# Fitting a nanobody to a DUF433 protein's mix of oily and charged side chains

A site that mixes hydrophobic and charged side chains poses an awkward chemical problem. Nonpolar surfaces gain from being covered, while charges lose their contact with water when buried and need a partner in return. The target here, a bacterial DUF433 domain-containing protein, offered just such a mixture along its helices and loops.

Target sequence: MERTKVKQRHPLIVKRRDICGGRPTIAGTRIKVSQIVLEYEHLGWTPDEIVRAHPHLTLSQIHAALAYYYDHPEEINEEMRESEELVESLKGEYAKRPTAEAV

Starting nanobody: QVQLVESGGGLVQAGGSLRLSCAASGSISRFALVGWYRQAPGKQRELVAAIIIGILTIYADSVKGRFTLSRDNAKNTVYLQMNSLKPEDTAVYYCNVYGPYEYWGQGTQVTVSS

Predicted structure:
């Protein structure tokens, strides 16, 4: 008889010490779960809009990051509140992008 | 789709001030970057000031302490207050929003005479 225990497995989400300080990231990328959560929850982006901003990611990966967040909200919320590193990575991503050709 | 309209550019003597405005046709609070770039003749377009994810405001080193970026979300408007202007600040100034979509204004000329 199987004991029912709510156990969430997140095979697309990894914690590696050499990637983003061991914070949860999408496997095979350096994209933090907390970044996806900021875009979805704070900026109000849809999953399709998140894929547009991160064209190397799939909707499956985006939903996996959100699923991890909803299973571990205190962990991710604390990371967002305390992480100067997350803010600096977003600055690097959005402020250093190639710009459109000047008019 | 968001349209961006800059205003407030013009000719000013060195040491003077200008305030640039960028009126957006829709919400700007949802963009990961909201700010200003500039391009002087013969130079690459460069970031002047931006608000990142509504939290971090950054400035180019050359304008720190002289320029102030602000926004009014109720009016969908971004402002760049430019004080202590120098001839080196002469450029076309562009309003920009980025993430998940990218929109640019048409630019407003700022000319600082010595």
């Amino acid at each position: 008889m199987e004991r029912t225990k709510v156990k969430q497995r997140h095979p697309l989400i990894v914690k590696r010490r050499d990637i983003c300080g061991g914070r949860p990231t999408i496997a095979g990328t350096r994209i933090k779960v907390s970044q996806i959560v900021l875009e979805y929850e704070h900026l109000g982006w849809t999953p399709d809009e998140i894929v547009r901003a991160h064209p190397h990611l799939t909707l499956s990966q985006i939903h996996a990051a959100l699923a991890y967040y909803y299973d571990h909200p205190e962990e991710i919320n604390e990371e967002m509140r305390e992480s100067e590193e997350l803010v600096e990575s977003l600055k690097g991503e959005y402020a250093k992008r190639p710009t459109a050709e000047a008019v | 789709q968001v349209q961006l309209v800059e205003s407030g550019g013009g000719l000013v003597q060195a040491g003077g001030s200008l305030r640039l405005s960028c009126a957006a046709s829709g919400s700007i609070s949802r963009f990961a970057l909201v700010g200003w770039y500039r391009q002087a003749p013969g130079k690459q377009r460069e970031l002047v000031a931006a608000i990142i994810i509504g939290i971090l405001t950054i400035y180019a080193d050359s304008v720190k302490g002289r320029f102030t970026l602000s926004r009014d979300n109720a009016k969908n408007t971004v402002y760049l207050q430019m004080n202590s202007l120098k001839p080196e600040d002469t450029a076309v100034y562009y309003c920009n929003v980025y993430g998940p979509y990218e929109y640019w204004g048409q630019g407003t000329q700022v000319t600082v005479s010595s």

All structures and binding effects in this post were computed, and none came from measurement. Residues are numbered sequentially along each chain, without an antibody numbering scheme.

In the starting model, the binder's CDR2 loop lay against the target's Leu38, Val87, Leu90 and Lys91. CDR1 and CDR3 met the target's Trp45, Glu49 and Tyr94, with CDR3 also reaching Arg52 and Arg97. Each variant carried one edit to the binder and was compared with the baseline, the best design up to that point.

## F31L

The predicted effect of F31L on affinity was severely detrimental. The binder's Phe31, in CDR1, had only grazed the target's Leu43, yet with leucine there the model could not settle on a reliable binding pose. So faint a contact does not explain the loss, though the aromatic ring may have supported the loop's shape.

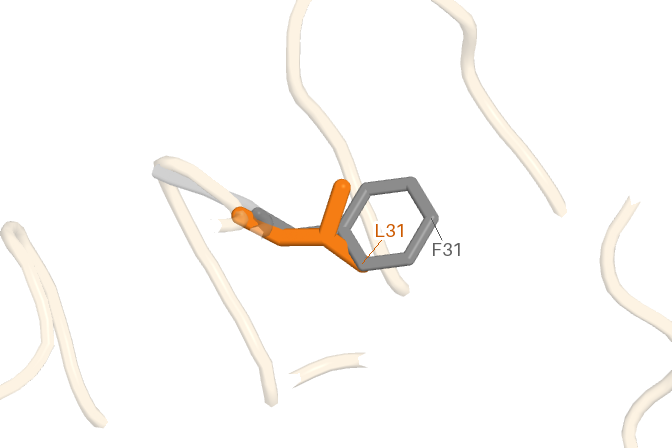
F31L laid onto the earlier design's pose, with the old side chain gray and the new one orange; target residues, blue in these close-ups, are too distant to appear here. Here and below, any dashes link polar atoms that lie close in one sampled model; the text follows the consensus of the predictions, so the two can differ.

## L56V

Predicted binding improved with L56V. In CDR2, the binder's Leu56 had rested against the target's Val87 and Lys91, and the shorter valine kept both contacts. Nearby, the binder's Ile53 gained a contact with the target's Leu43, suggesting that the smaller side chain let the loop sit more snugly. This variant became the baseline.

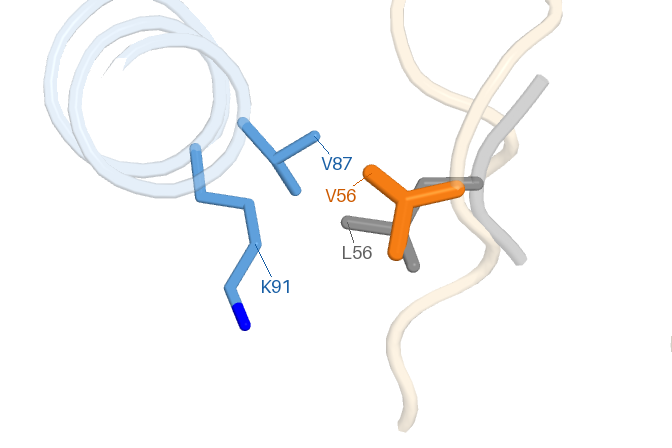
L56V with the target's Val87 and Lys91.

## G99A

G99A was predicted to make a poorer binder than the baseline. Glycine and alanine at this CDR3 position both just brushed the target's Trp45, and the binder's Ile52 added a contact with the target's Lys91. These contacts offer no clear reason for the decline. Glycine permits backbone angles that alanine disfavors, which may have mattered just ahead of the binder's Pro100.

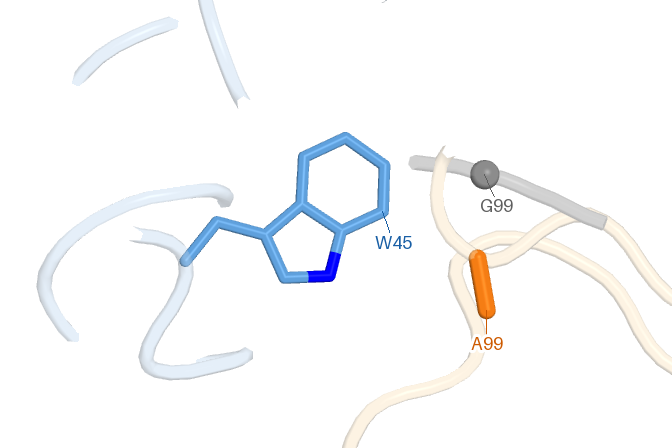
G99A with the target's Trp45.

## I55F

With I55F, the binder was predicted to be on par with the baseline. Its Ile55, in CDR2, had no consistent contact with the target, and phenylalanine only skimmed the target's Val87. The larger ring apparently found little to cover, and the edit was not kept.

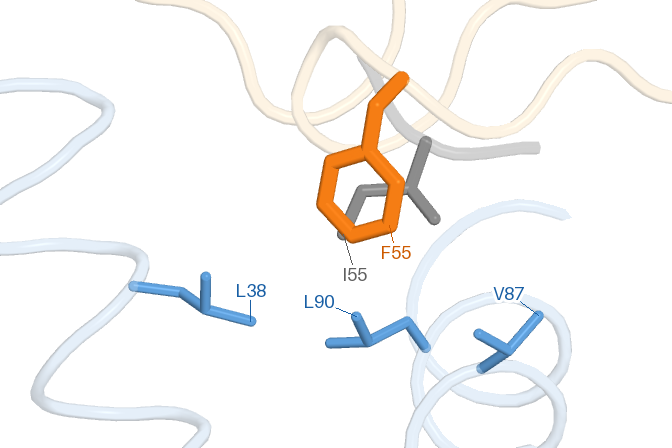
I55F with the target's Leu38, Val87 and Leu90.

## I55V

If I55V were made, binding would be expected to stay about the same. Like isoleucine, valine made no lasting contact with the target. The binder's Ile53 lost its contact with the target's Leu43, at no evident cost. On this baseline, position 55 seemed indifferent to the size of its hydrophobic side chain, and isoleucine stayed.

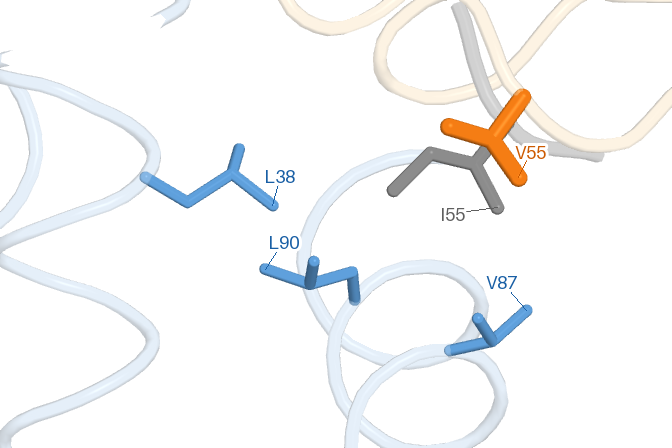
I55V with the target's Leu38, Val87 and Leu90.

## I53R

The predicted effect of I53R was much weaker binding. The binder's Ile53, in CDR2, had nestled against the target's Leu43, Leu90 and Tyr94. Arginine kept Leu90, lost Leu43 and reached the target's Gln35 and Leu38. It also formed salt bridges to the target's Glu39 and Glu93 and a hydrogen bond to Tyr94.

Those new interactions look attractive, but they may not have repaid the cost of drawing a charge out of water and into a leucine-rich patch.

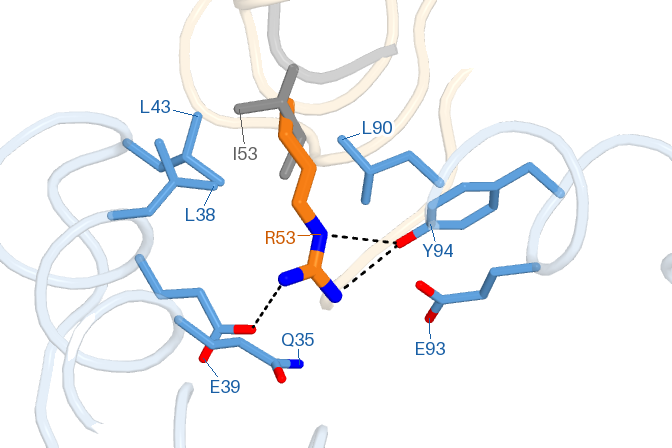
I53R with the target's Gln35, Leu38, Glu39, Leu43, Leu90, Glu93 and Tyr94.

## I53M

For I53M, the computed effect on affinity was beneficial. Methionine kept isoleucine's contacts with the target's Leu43 and Leu90, gave up Tyr94 in this model, and extended to Leu38 and Glu39. Like arginine it is long and flexible, but it is uncharged, which plausibly let it spread across the leucines without the same penalty. The baseline now carried L56V+I53M.

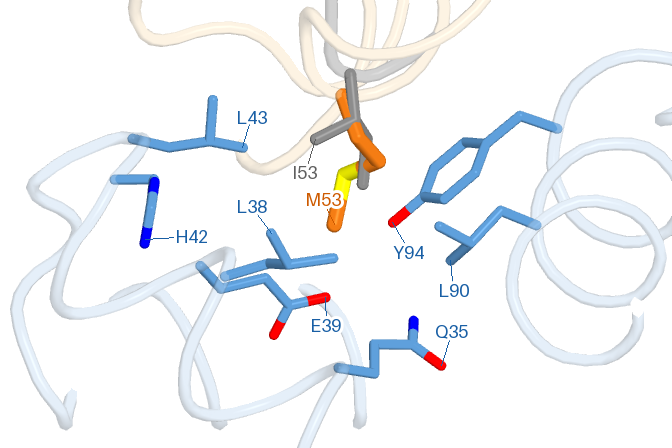
I53M with the target's Gln35, Leu38, Glu39, His42, Leu43, Leu90 and Tyr94.

## I52M

Modelled binding worsened with I52M. The binder's Ile52, in CDR2, had lain against the target's Leu90 and Tyr94. Methionine kept Leu90 but traded Tyr94 for Lys91, while the binder's framework Leu47 lost touch with the target's Ala95. A compact, branched side chain seemed to fit this spot better than a flexible one.

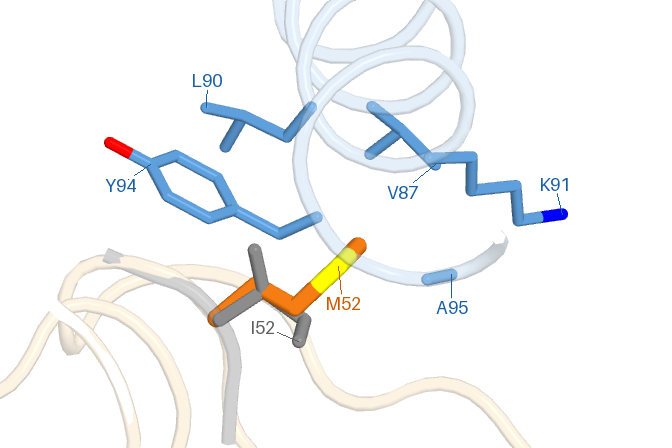
I52M with the target's Val87, Leu90, Lys91, Tyr94 and Ala95.

## S29M

S29M was expected to make a far poorer binder than the baseline. At this CDR1 position, serine and methionine alike made only glancing contact with the target's Leu43, but other contacts shifted. The binder's Met53 gained a backbone hydrogen bond to the target's His42, its Ile52 swapped the target's Tyr94 for Lys91, and its Pro100 lost a backbone hydrogen bond to the target's Arg52. The added bulk may have disturbed how the loops sat together.

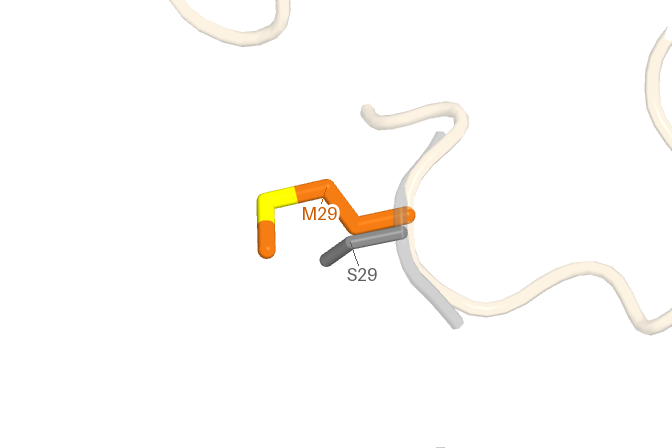
S29M, with no target residue near enough to be drawn.

## P100I

The binder with P100I was predicted to be much looser than the baseline. Its Pro100, in CDR3, had pressed against the target's Trp45 and Glu49 while hydrogen bonding through its backbone to the target's Arg52. With isoleucine, no dependable pose emerged. Proline's ring restricts the backbone and often sits well against tryptophan, so the edit probably sacrificed both loop shape and fit.

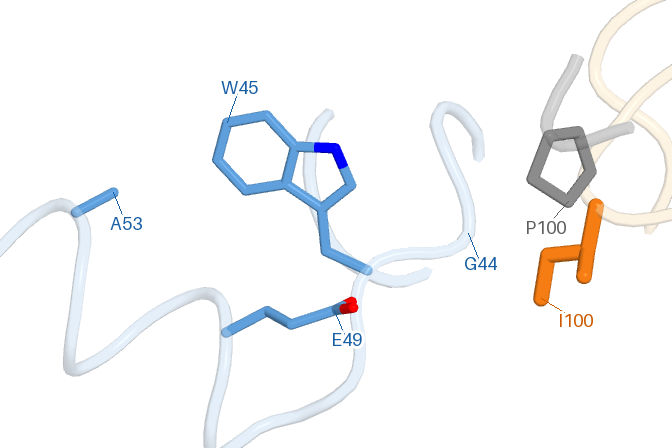
P100I with the target's Gly44, Trp45, Glu49 and Ala53.

## Y101K

If Y101K were made, binding would be expected to suffer badly. The binder's Tyr101, in CDR3, had lain against the target's Glu49 and Arg52. Lysine might have paired with that glutamate, but it formed no stable contact, and the binder's Pro100 also lost Glu49. Scattered gains, including a hydrogen bond from the binder's Arg30 to the backbone of the target's Gly44, evidently did not compensate. The neighboring positive charge of Arg52 may have made lysine unwelcome.

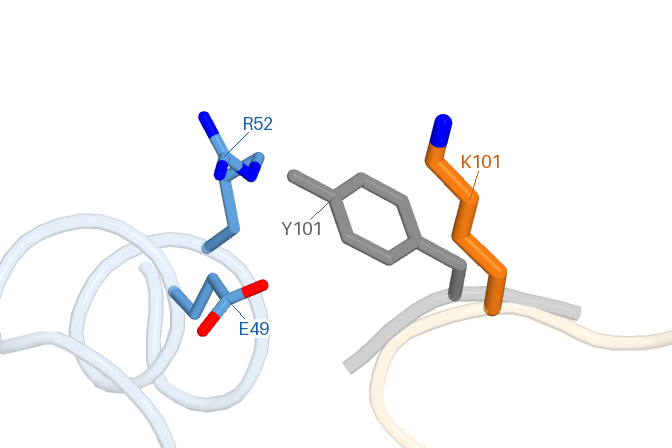
Y101K with the target's Glu49 and Arg52.

## Y98L

The modelled effect of Y98L was weaker binding. In CDR3, leucine touched the same target residues as tyrosine had, Tyr94 and Arg97. Elsewhere the binder's Ile52 picked up the target's Lys91, but its Leu47 lost the target's Ala95 and its Tyr101 lost the target's Glu49. A flat aromatic ring probably suited the tyrosine and arginine partners better and helped position its neighbors.

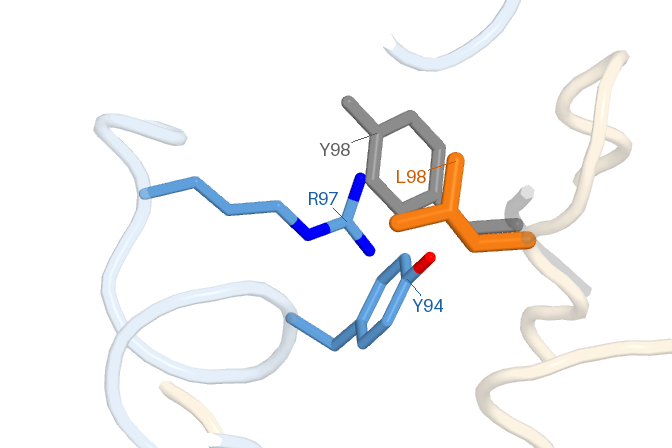
Y98L with the target's Tyr94 and Arg97.

## R30N

The expected effect of R30N on affinity was strongly detrimental. The binder's Arg30, in CDR1, had made a backbone hydrogen bond to the target's Trp45 and a salt bridge to Glu49. Asparagine preserved the hydrogen bond but, being short and neutral, lost the salt bridge, the likeliest cause of the decline. The binder's Leu33 also gained the target's Ala95, while its Ile52 lost the target's Tyr94.

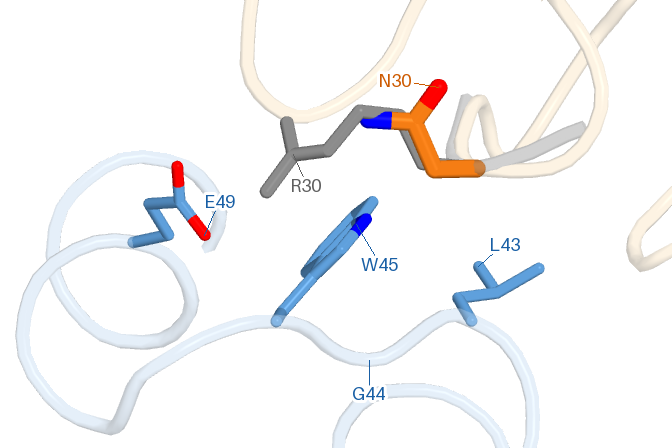
R30N with the target's Leu43, Gly44, Trp45 and Glu49.

## Y101L

Predicted binding worsened sharply with Y101L. Leucine held neither of tyrosine's contacts with the target's Glu49 and Arg52. Among other shifts, the binder's Pro100 lost its backbone hydrogen bond to that arginine. Since charged lysine and nonpolar leucine both fared badly, the shared problem was probably the absence of tyrosine's broad ring and polar tip.

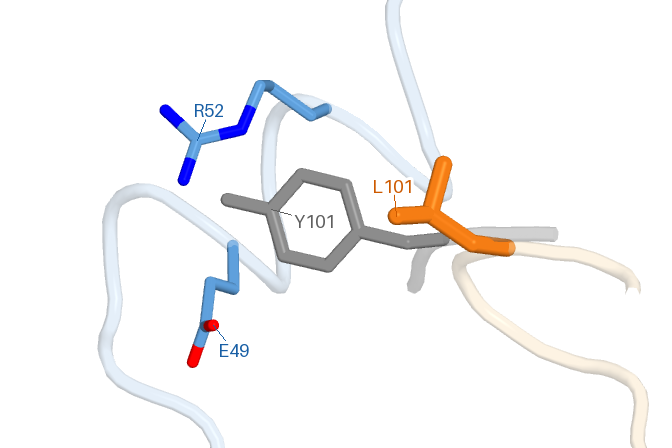
Y101L with the target's Glu49 and Arg52.

## F31I

F31I was computed to make a much poorer binder than the baseline. Isoleucine, like phenylalanine, scarcely reached the target's Leu43. The binder's Arg30 gained a hydrogen bond to the backbone of the target's Gly44, but in CDR3, Pro100 lost its hydrogen bond to the target's Arg52 and Tyr101 lost the target's Glu49. Together with F31L, this suggested that the ring helped organize the binder's loops in a way aliphatic side chains could not.

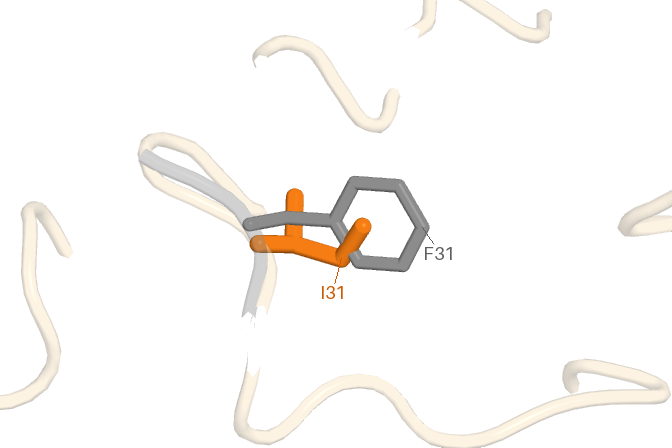
F31I, with no target residue near enough to be drawn.

## I55F on the Met53 baseline

With I55F, the binder was now predicted to be tighter than the baseline. Its Ile55 had been lightly touching the target's Leu38, Val87 and Leu90, and phenylalanine settled firmly against both leucines, although the binder's Ile52 lost Leu90. The edit was carried forward.

The same edit had looked neutral earlier, and the two baselines differed only by I53M. Methionine may have shifted CDR2 enough to bring the ring within reach of the leucines.

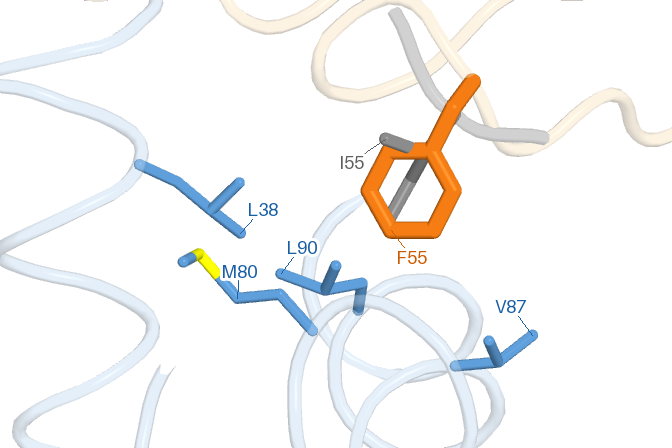
I55F with the target's Leu38, Met80, Val87 and Leu90.

## The final design

The best design carried L56V+I53M+I55F, all in CDR2. It was predicted to bind far better than the starting nanobody, with a confidently modelled interface.

Final nanobody: QVQLVESGGGLVQAGGSLRLSCAASGSISRFALVGWYRQAPGKQRELVAAIIMGFVTIYADSVKGRFTLSRDNAKNTVYLQMNSLKPEDTAVYYCNVYGPYEYWGQGTQVTVSS

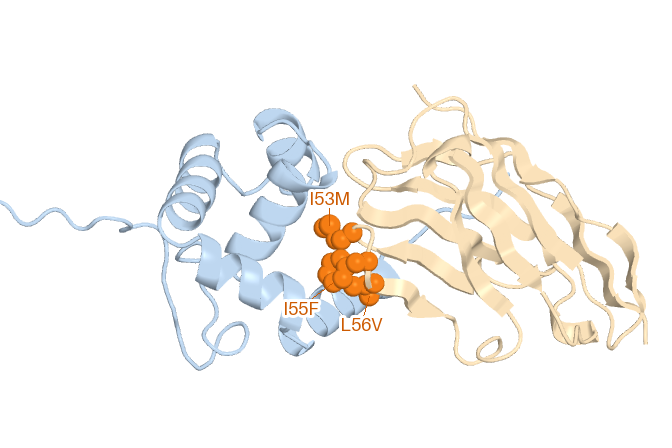
The final complex, with the target pale blue, the binder pale orange and the side chains that differ from the start shown as orange spheres.

## What this target wants from a binder

Over the target's Leu38, Leu43 and Leu90, the predictions favored well-fitted, uncharged side chains: a flexible methionine at binder position 53 and, with it in place, phenylalanine at 55. They also favored a small valine at 56 against the target's Val87 and Lys91, and a branched isoleucine at 52 against its Tyr94.

Around the target's Trp45, Glu49 and Arg52, they favored the binder's original residues: Arg30 for its salt bridge, Pro100 for rigidity and fit, and Tyr101 for its ring. The binder's Tyr98 likewise suited the target's Tyr94 and Arg97. The binder's Asn96 and Glu102 made polar contacts with Arg97, and its framework reached the target's tail, but these positions went untested.

The predictions argued against arginine at binder position 53, even with salt bridges on offer, and against trading the aromatics at 31, 98 and 101 for aliphatic side chains. They also disfavored added bulk at the binder's Ser29 and Gly99, which, like Phe31, seemed to matter despite hardly touching the target.